The target is vitellogenin-6 (vit-6) from Caenorhabditis elegans.

Target sequence: ANCVVKSTKINTFDQVAYRNQFTPCYSVLAKDCGSEKSEPRFVVLMKKINEKKEWKNVKVVYGENEIEMYKTEEGLICRVNGEEIEYQPESEIEKKQYNIIWLNKNTLKFDSDDVTVQFDGVNARIHLSALYRNQQCGLCGHYDNEKETEFYDAENQENTIPKFAKSYLYKDSKCN

Starting nanobody, numbered sequentially rather than by an antibody scheme: QVQLVESGGGLVQPGGSLRLSCAASGFRFSSYAMNWVRQPPGKGLEWVSGISKSGDETTYADSVEGRFTIIRDNDKKMVYLQMTSLKTEDTAVYYCARDRYYDFETGYYGMDVEGQGTQVTVSS

A model of the two together, with the target as the first chain:
Amino acid sequence: ANCVVKSTKINTFDQVAYRNQFTPCYSVLAKDCGSEKSEPRFVVLMKKINEKKEWKNVKVVYGENEIEMYKTEEGLICRVNGEEIEYQPESEIEKKQYNIIWLNKNTLKFDSDDVTVQFDGVNARIHLSALYRNQQCGLCGHYDNEKETEFYDAENQENTIPKFAKSYLYKDSKCN
Amino acid sequence: QVQLVESGGGLVQPGGSLRLSCAASGFRFSSYAMNWVRQPPGKGLEWVSGISKSGDETTYADSVEGRFTIIRDNDKKMVYLQMTSLKTEDTAVYYCARDRYYDFETGYYGMDVEGQGTQVTVSS
């Protein structure tokens, strides 16, 4: 299943489209919300980073790893646990839990068994394995093949689209 | 180097069956959805079938649904196309292709045709 996130539009895993505007604060696009674990297997976050250009920052928290992808004037940057990664051929990727793949100079792919994120600095496509049916939540919906529950918030309550979206703001020290 | 090597084509009568194979190397095969595309004589490429990176989702063009089955084996880095009930309009060069990226403007996947293909001819 795929969720497609454009500058002002999200098409969810269940094929529900709605308008959304990102802020300088991270929002949860997709998150492992299954079973009562203390730690989700993944969290995919997105925020806006430039007011005049529709540039975004995507962060993937995967296990103990934090992968950040974002656009700059010089191109697309990827950092793993704070360290910038250089472009390299696909055959040289050695990370076992996930891979970072440069599809071209303007497009990155985070790839794992659980979640895949393609990102071009503005738009993202999130793919989830069918194993996450009924076990994911976020701005990409619930992946439950039911459009009527797509806008249930982080507390699993039905809301208007703005309130649904606000419920998935990710709290950190830079955002109130 | 990225390589996709197709095989298994041949001459078959209408109603017959063939199984195409695609051997992949030079890239992390399990990170890509894979497709079969074909080029009929004198025509452009047309999409036939796709399979997700894990193999849990498959899709088919309307013209082949119910007759063709796409399968992958990530351990062996292989994609297969099982073709049955073949028709003369299935005559084409068949290529396997990986999804490189999602095209946000068109909503389709960009696919790379990288091999020589395998000829399928359905003729009585």

All structures and changes in binding described here are predictions, not measurements.

## Variant 1: Phe104 to Asn

The binder's Phe104 lies against target Val4, Asp120, Asn123, Ala124 and Arg125, and its backbone hydrogen-bonds to Lys6. Mutating it to Asn is predicted to weaken binding. The variant has no reliable pose, which suggests that a small polar amide cannot replace the ring's broad packing surface.

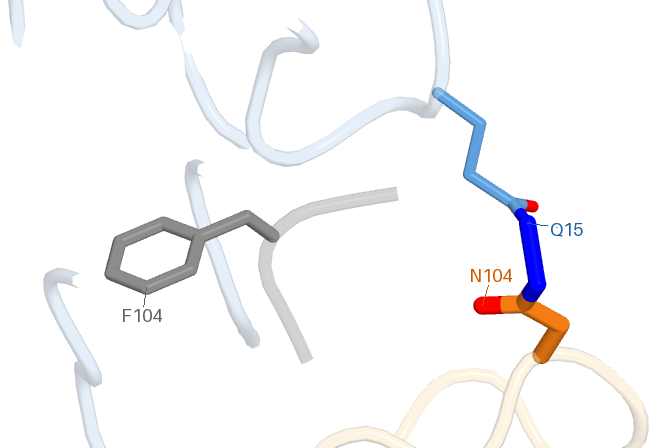
Phe104 to Asn near target Gln15, with the old binder overlaid on the new pose, the old side chain gray, the new one orange and the target blue. Only one of the repeated predictions is pictured each time, with dashes for its possible hydrogen bonds; the discussion ignores those that don't recur across predictions.

## Variant 2: Phe104 to Glu

The same ring, resting on the target patch around Val4 and Arg125, now becomes Glu. The predicted effect is negative, and again the binder cannot be placed with confidence. Although a carboxylate could in principle pair with Arg125, the patch seems to prefer a large nonpolar group.

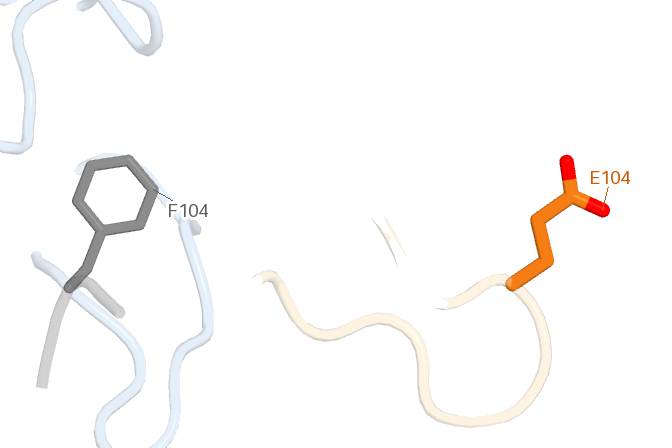
Phe104 to Glu, with the old binder overlaid on the new pose and no target residue close enough to draw.

## Variant 3: Gly110 to Ala

Binder Gly110 has no stable contact with the target. Ala here is predicted to strengthen binding, so this variant becomes the parent, the design on which further mutations are made. Ala110 makes no stable contact either, though the backbone of binder Gly26 gains a hydrogen bond to target Glu92. Local contacts do not explain the gain; the methyl group may restrict the loop's flexibility.

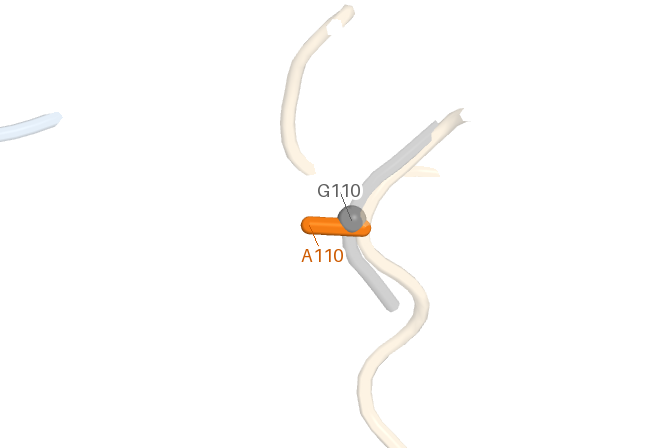
Gly110 to Ala, with no target residue near enough to show.

## Variant 4: Tyr32 to Gln and Arg98 to Asn

Both binder residues engage target Glu90: Arg98 through a salt bridge, and Tyr32 through a hydrogen bond and packing that extends to Leu103. Replacing the pair has a negative predicted effect.

Gln32 only grazes target Ile101, Lys109 and Asp111, and Asn98 has no lasting partner. The pose shifts, bringing new contacts for binder Phe27 and Arg28 but breaking others, including the salt bridge from binder Lys53 to target Asp111. Losing the hold on Glu90 is a likely cause, though neither mutation can be blamed alone.

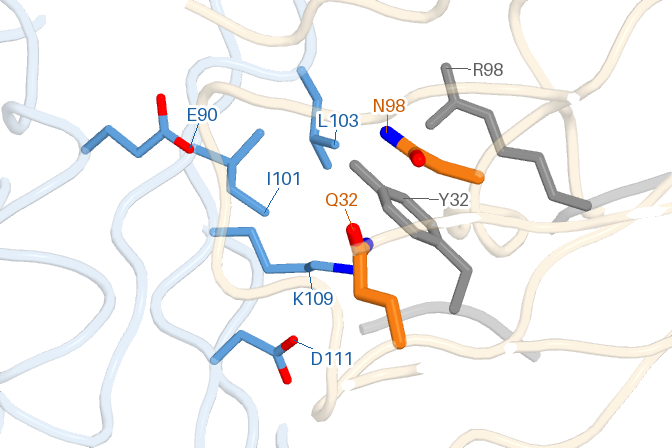
Tyr32 to Gln and Arg98 to Asn, with target Glu90, Ile101, Leu103, Lys109 and Asp111.

## Variant 5: Tyr101 to Gln

Binder Tyr101 just brushes target Leu103, Asn104 and Gln118. With Gln in its place, predicted binding is essentially unchanged, and the parent stays. Gln101 packs against target Leu103 and Thr107 and hydrogen-bonds to Asn104 and Thr107, while binder Phe104 loses its packing on target Asp120. The new hydrogen bonds may only repay the cost of removing polar groups from water.

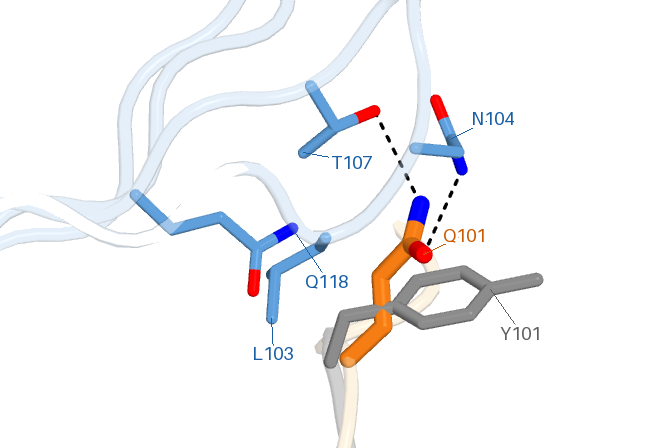
Tyr101 to Gln beside target Leu103, Asn104, Thr107 and Gln118.

## Variant 6: Glu57 to Lys, Asp99 to Glu and Tyr108 to Thr

Binder Glu57 hydrogen-bonds to the backbone of target Ala1, whereas Asp99 and Tyr108 have no regular partners on the target. The combined predicted effect is neutral, and the variant is set aside.

In a shifted pose, Glu99 packs against target Leu103 and forms a salt bridge with Lys109. Lys57 and Thr108 make no stable contact, and binder Ser31 loses its backbone hydrogen bond to target Lys109. Gains and losses plausibly cancel.

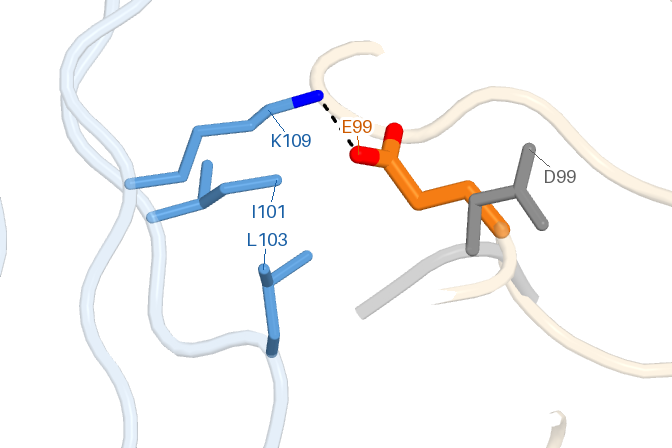
Asp99 to Glu with target Ile101, Leu103 and Lys109, the old binder overlaid on the new pose.

## Variant 7: Asp99 to Glu and Tyr108 to Thr

Binder Asp99 and Tyr108, neither steadily touching the target, change again, this time with Glu57 left alone. The pair is predicted to strengthen binding and gives the new parent.

Glu99 now forms a salt bridge with target Arg125, probably helped by its extra methylene, although a contribution from Thr108, still without a partner, cannot be excluded. Only position 57 differs from variant 6, so Lys there appears to erase the benefit.

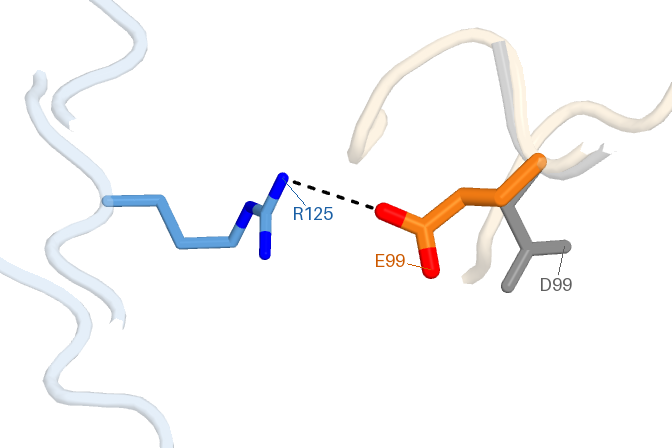
Asp99 to Glu beside target Arg125.

## Variant 8: Ser31 to Lys and Asp56 to His

Binder Ser31 hydrogen-bonds to target Asp111 and, through its backbone, to Lys109. Binder Asp56 bonds to the backbone of target Ala130. Mutating both is predicted to weaken binding greatly, and no dependable pose remains. A long, positive side chain may not fit beside target Lys109, even with Asp111 nearby, but the loss of binder Asp56 could also matter.

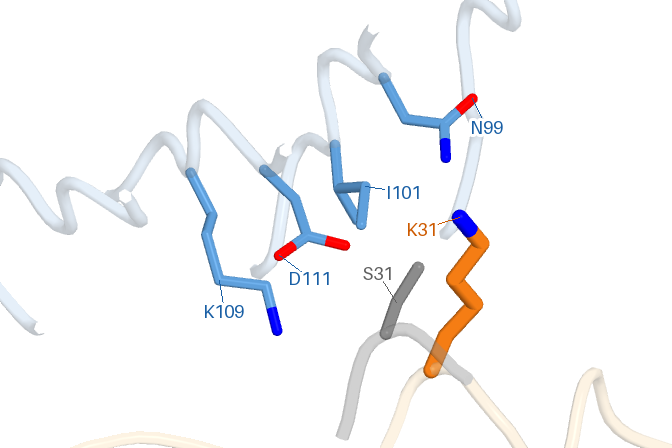
Ser31 to Lys with target Asn99, Ile101, Lys109 and Asp111.

## Variant 9: Ser31 to Asn and Glu57 to Ser

These mutations alter the binder's links from Ser31 to target Lys109 and Asp111, and from Glu57 to target Ala1. The predicted effect is strongly negative, with the pose again uncertain. Variants 8 and 9 both lose Ser31, suggesting that the site needs a small hydroxyl side chain, though neither tests it alone.

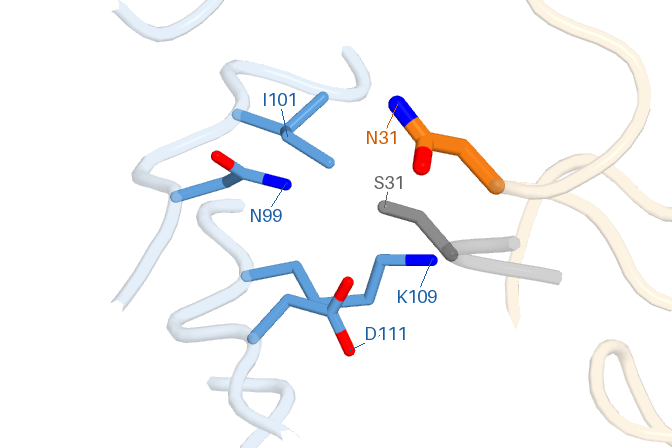
Ser31 to Asn with target Asn99, Ile101, Lys109 and Asp111.

## Variant 10: Ala33 to Asp, Glu57 to Ser and Thr108 to Lys

Of these binder residues, only Glu57 has a steady contact, with the backbone of target Ala1. Together the mutations are predicted to weaken binding, leaving variant 7 as the parent. None of the new residues engages the target, and binder Asp56 loses its bond to target Ala130, while binder Gly26 and Arg28 gain contacts. These mixed changes point to no clear cause.

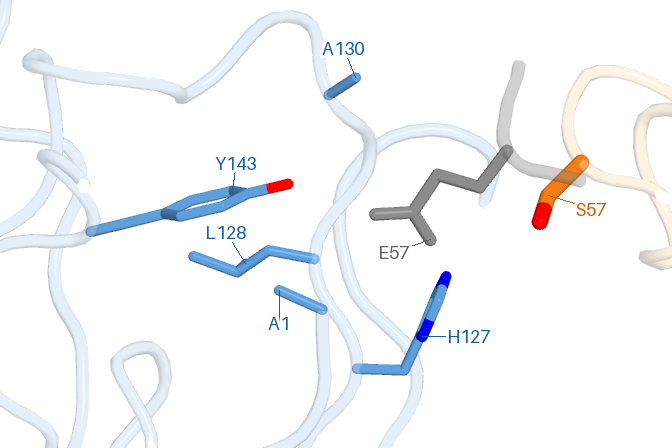
Glu57 to Ser with target Ala1, His127, Leu128, Ala130 and Tyr143.

## Variant 11: Arg28 to Thr, Ser30 to Arg and Glu57 to Ser

Binder Arg28 hydrogen-bonds to the backbone of target Ile93 and Glu94 and rests against Ile93 and Lys95. Binder Ser30 has no stable partner, and Glu57 bonds to target Ala1. The predicted effect is slightly positive, and all three mutations carry forward.

Arg30 takes over the backbone bonds and the packing on Lys95, while Thr28 bonds to the backbone of target Ser91 and Ile93. Binder Lys77 gains a salt bridge with target Glu92. Fuller engagement of this loop may just outweigh the lost bonds to target Ala1 and Ala130.

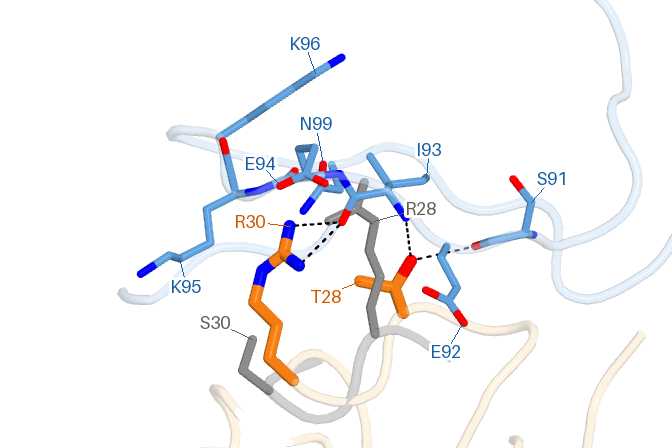
Arg28 to Thr and Ser30 to Arg, with target Ser91 through Lys96 and Asn99.

## Variant 12: Tyr109 to Trp

Binder Tyr109 hydrogen-bonds to target Asn2 and lies against Arg125. Trp is predicted to strengthen binding slightly, making this the parent. It keeps the Arg125 packing but loses the Asn2 bond, and binder Phe104 gains contact with target Gln118. The larger ring may offer the arginine a better surface.

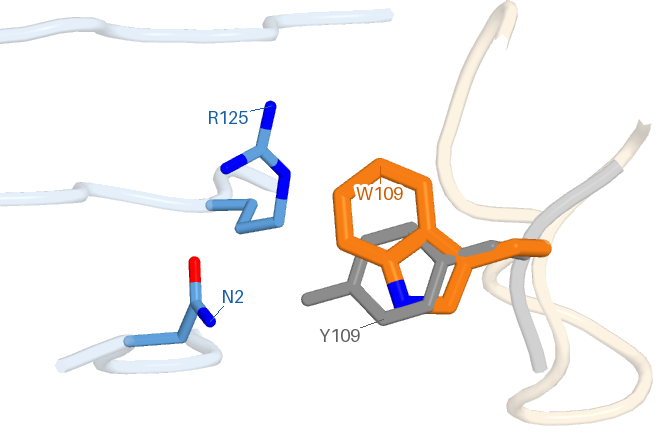
Tyr109 to Trp beside target Asn2 and Arg125.

## Variant 13: Thr28 to Ile, Ala33 to Asp, Arg100 to Lys and Trp109 to Tyr

In the parent, Thr28 hydrogen-bonds to the backbone of target Ser91 and Ile93, and Arg100 to that of target Leu103. Binder Trp109 rests on target Arg125, and Ala33 has no lasting contact. The four mutations have a positive predicted effect and are kept.

Ile28 retains the backbone-to-backbone bond with Ser91 and nestles among target Glu92, Ile93, Glu94, Asn99 and Ile101, while binder Arg30 gains a salt bridge with Glu94. Tyr109 recovers its bond to target Asn2, Lys100 hardly reaches Leu103, and Asp33 has no steady partner. Nonpolar packing by Ile28 is a plausible explanation, but it is not isolated.

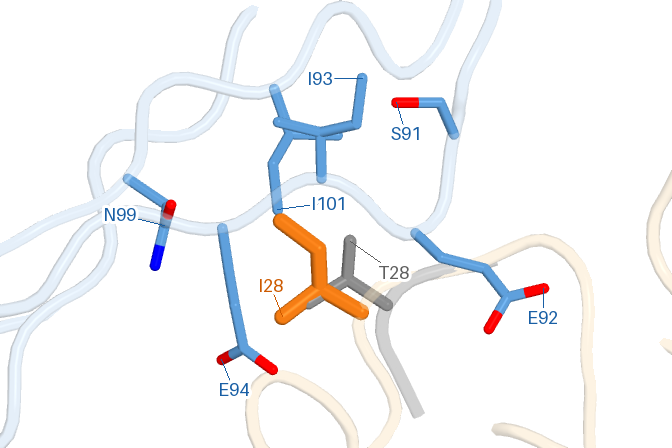
Thr28 to Ile among target Ser91, Glu92, Ile93, Glu94, Asn99 and Ile101.

## Variant 14: Phe27 to Arg

Binder Phe27 makes only glancing contact with target Glu90, Ser91 and Glu92. Arg here has a large negative predicted effect. It forms a salt bridge with Glu90, but binder Ile28 loses its packing on target Ile93 and Ile101, and Gly26 its bond to target Glu92. The Phe ring may help shape the binder loop that positions these neighbors.

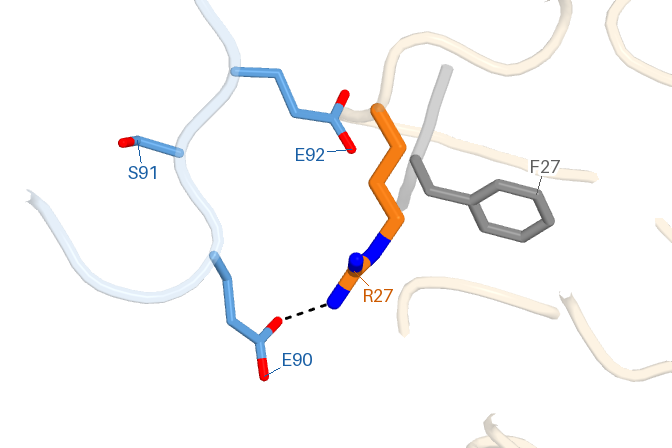
Phe27 to Arg near target Glu90, Ser91 and Glu92.

## Variant 15: Phe27 to His

The same Phe27, at the edge of target Glu90 through Glu92, becomes His. This is predicted to weaken binding, though less severely than Arg. His27 packs against Glu90, while binder Arg30 trades its salt bridge with target Glu94 for packing. A polar ring may preserve the loop's shape only partly.

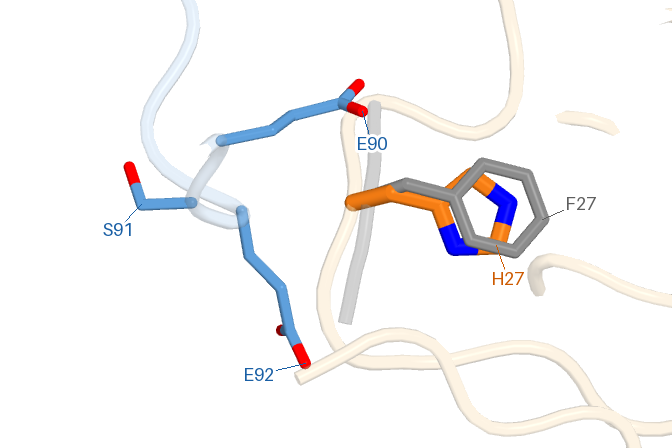
Phe27 to His near target Glu90, Ser91 and Glu92.

## What the predictions favor

Variant 13 is the best design, with a confidently modelled interface and predicted binding far better than the start's. It differs from the start in having Ile28, Arg30, Asp33, Ser57, Glu99, Lys100, Thr108 and Ala110.

Final sequence: QVQLVESGGGLVQPGGSLRLSCAASGFIFRSYDMNWVRQPPGKGLEWVSGISKSGDSTTYADSVEGRFTIIRDNDKKMVYLQMTSLKTEDTAVYYCAREKYYDFETGTYAMDVEGQGTQVTVSS

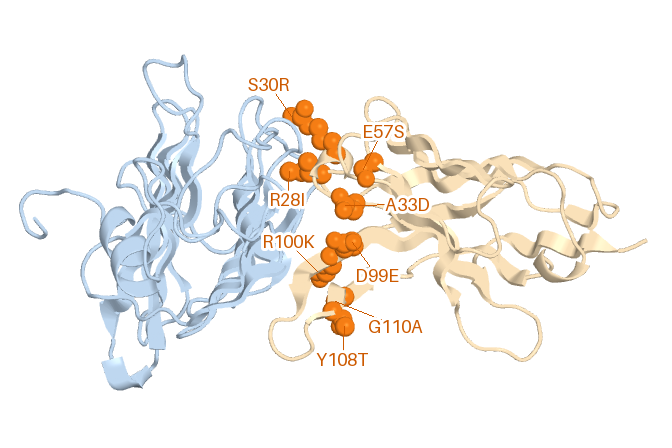
The final complex, with the target pale blue, the binder pale orange and the side chains that differ from the start as orange spheres.

Around target Val4 and Arg125, the predictions favor aromatic binder residues: Tyr102, Phe104, and Tyr or Trp at 109. Ala at 110 helps, as does Glu99 together with Thr108.

The target's acidic loop suits well-placed positive charges, with binder Arg98, Lys77 and Arg30 pairing with target Glu90, Glu92 and Glu94, respectively. Binder Ile28 and Tyr32 supply nonpolar packing alongside them. At target Asp111, the favored arrangement keeps the binder's small Ser31 and charged Lys53.

The predictions argue against Asn or Glu at binder position 104 and Arg or His at 27. Combined mutations also caution against enlarging Ser31, placing Lys at 57, or replacing Tyr32 and Arg98 together. A new salt bridge or hydrogen bond seems worth little if it comes at the expense of the packing around it.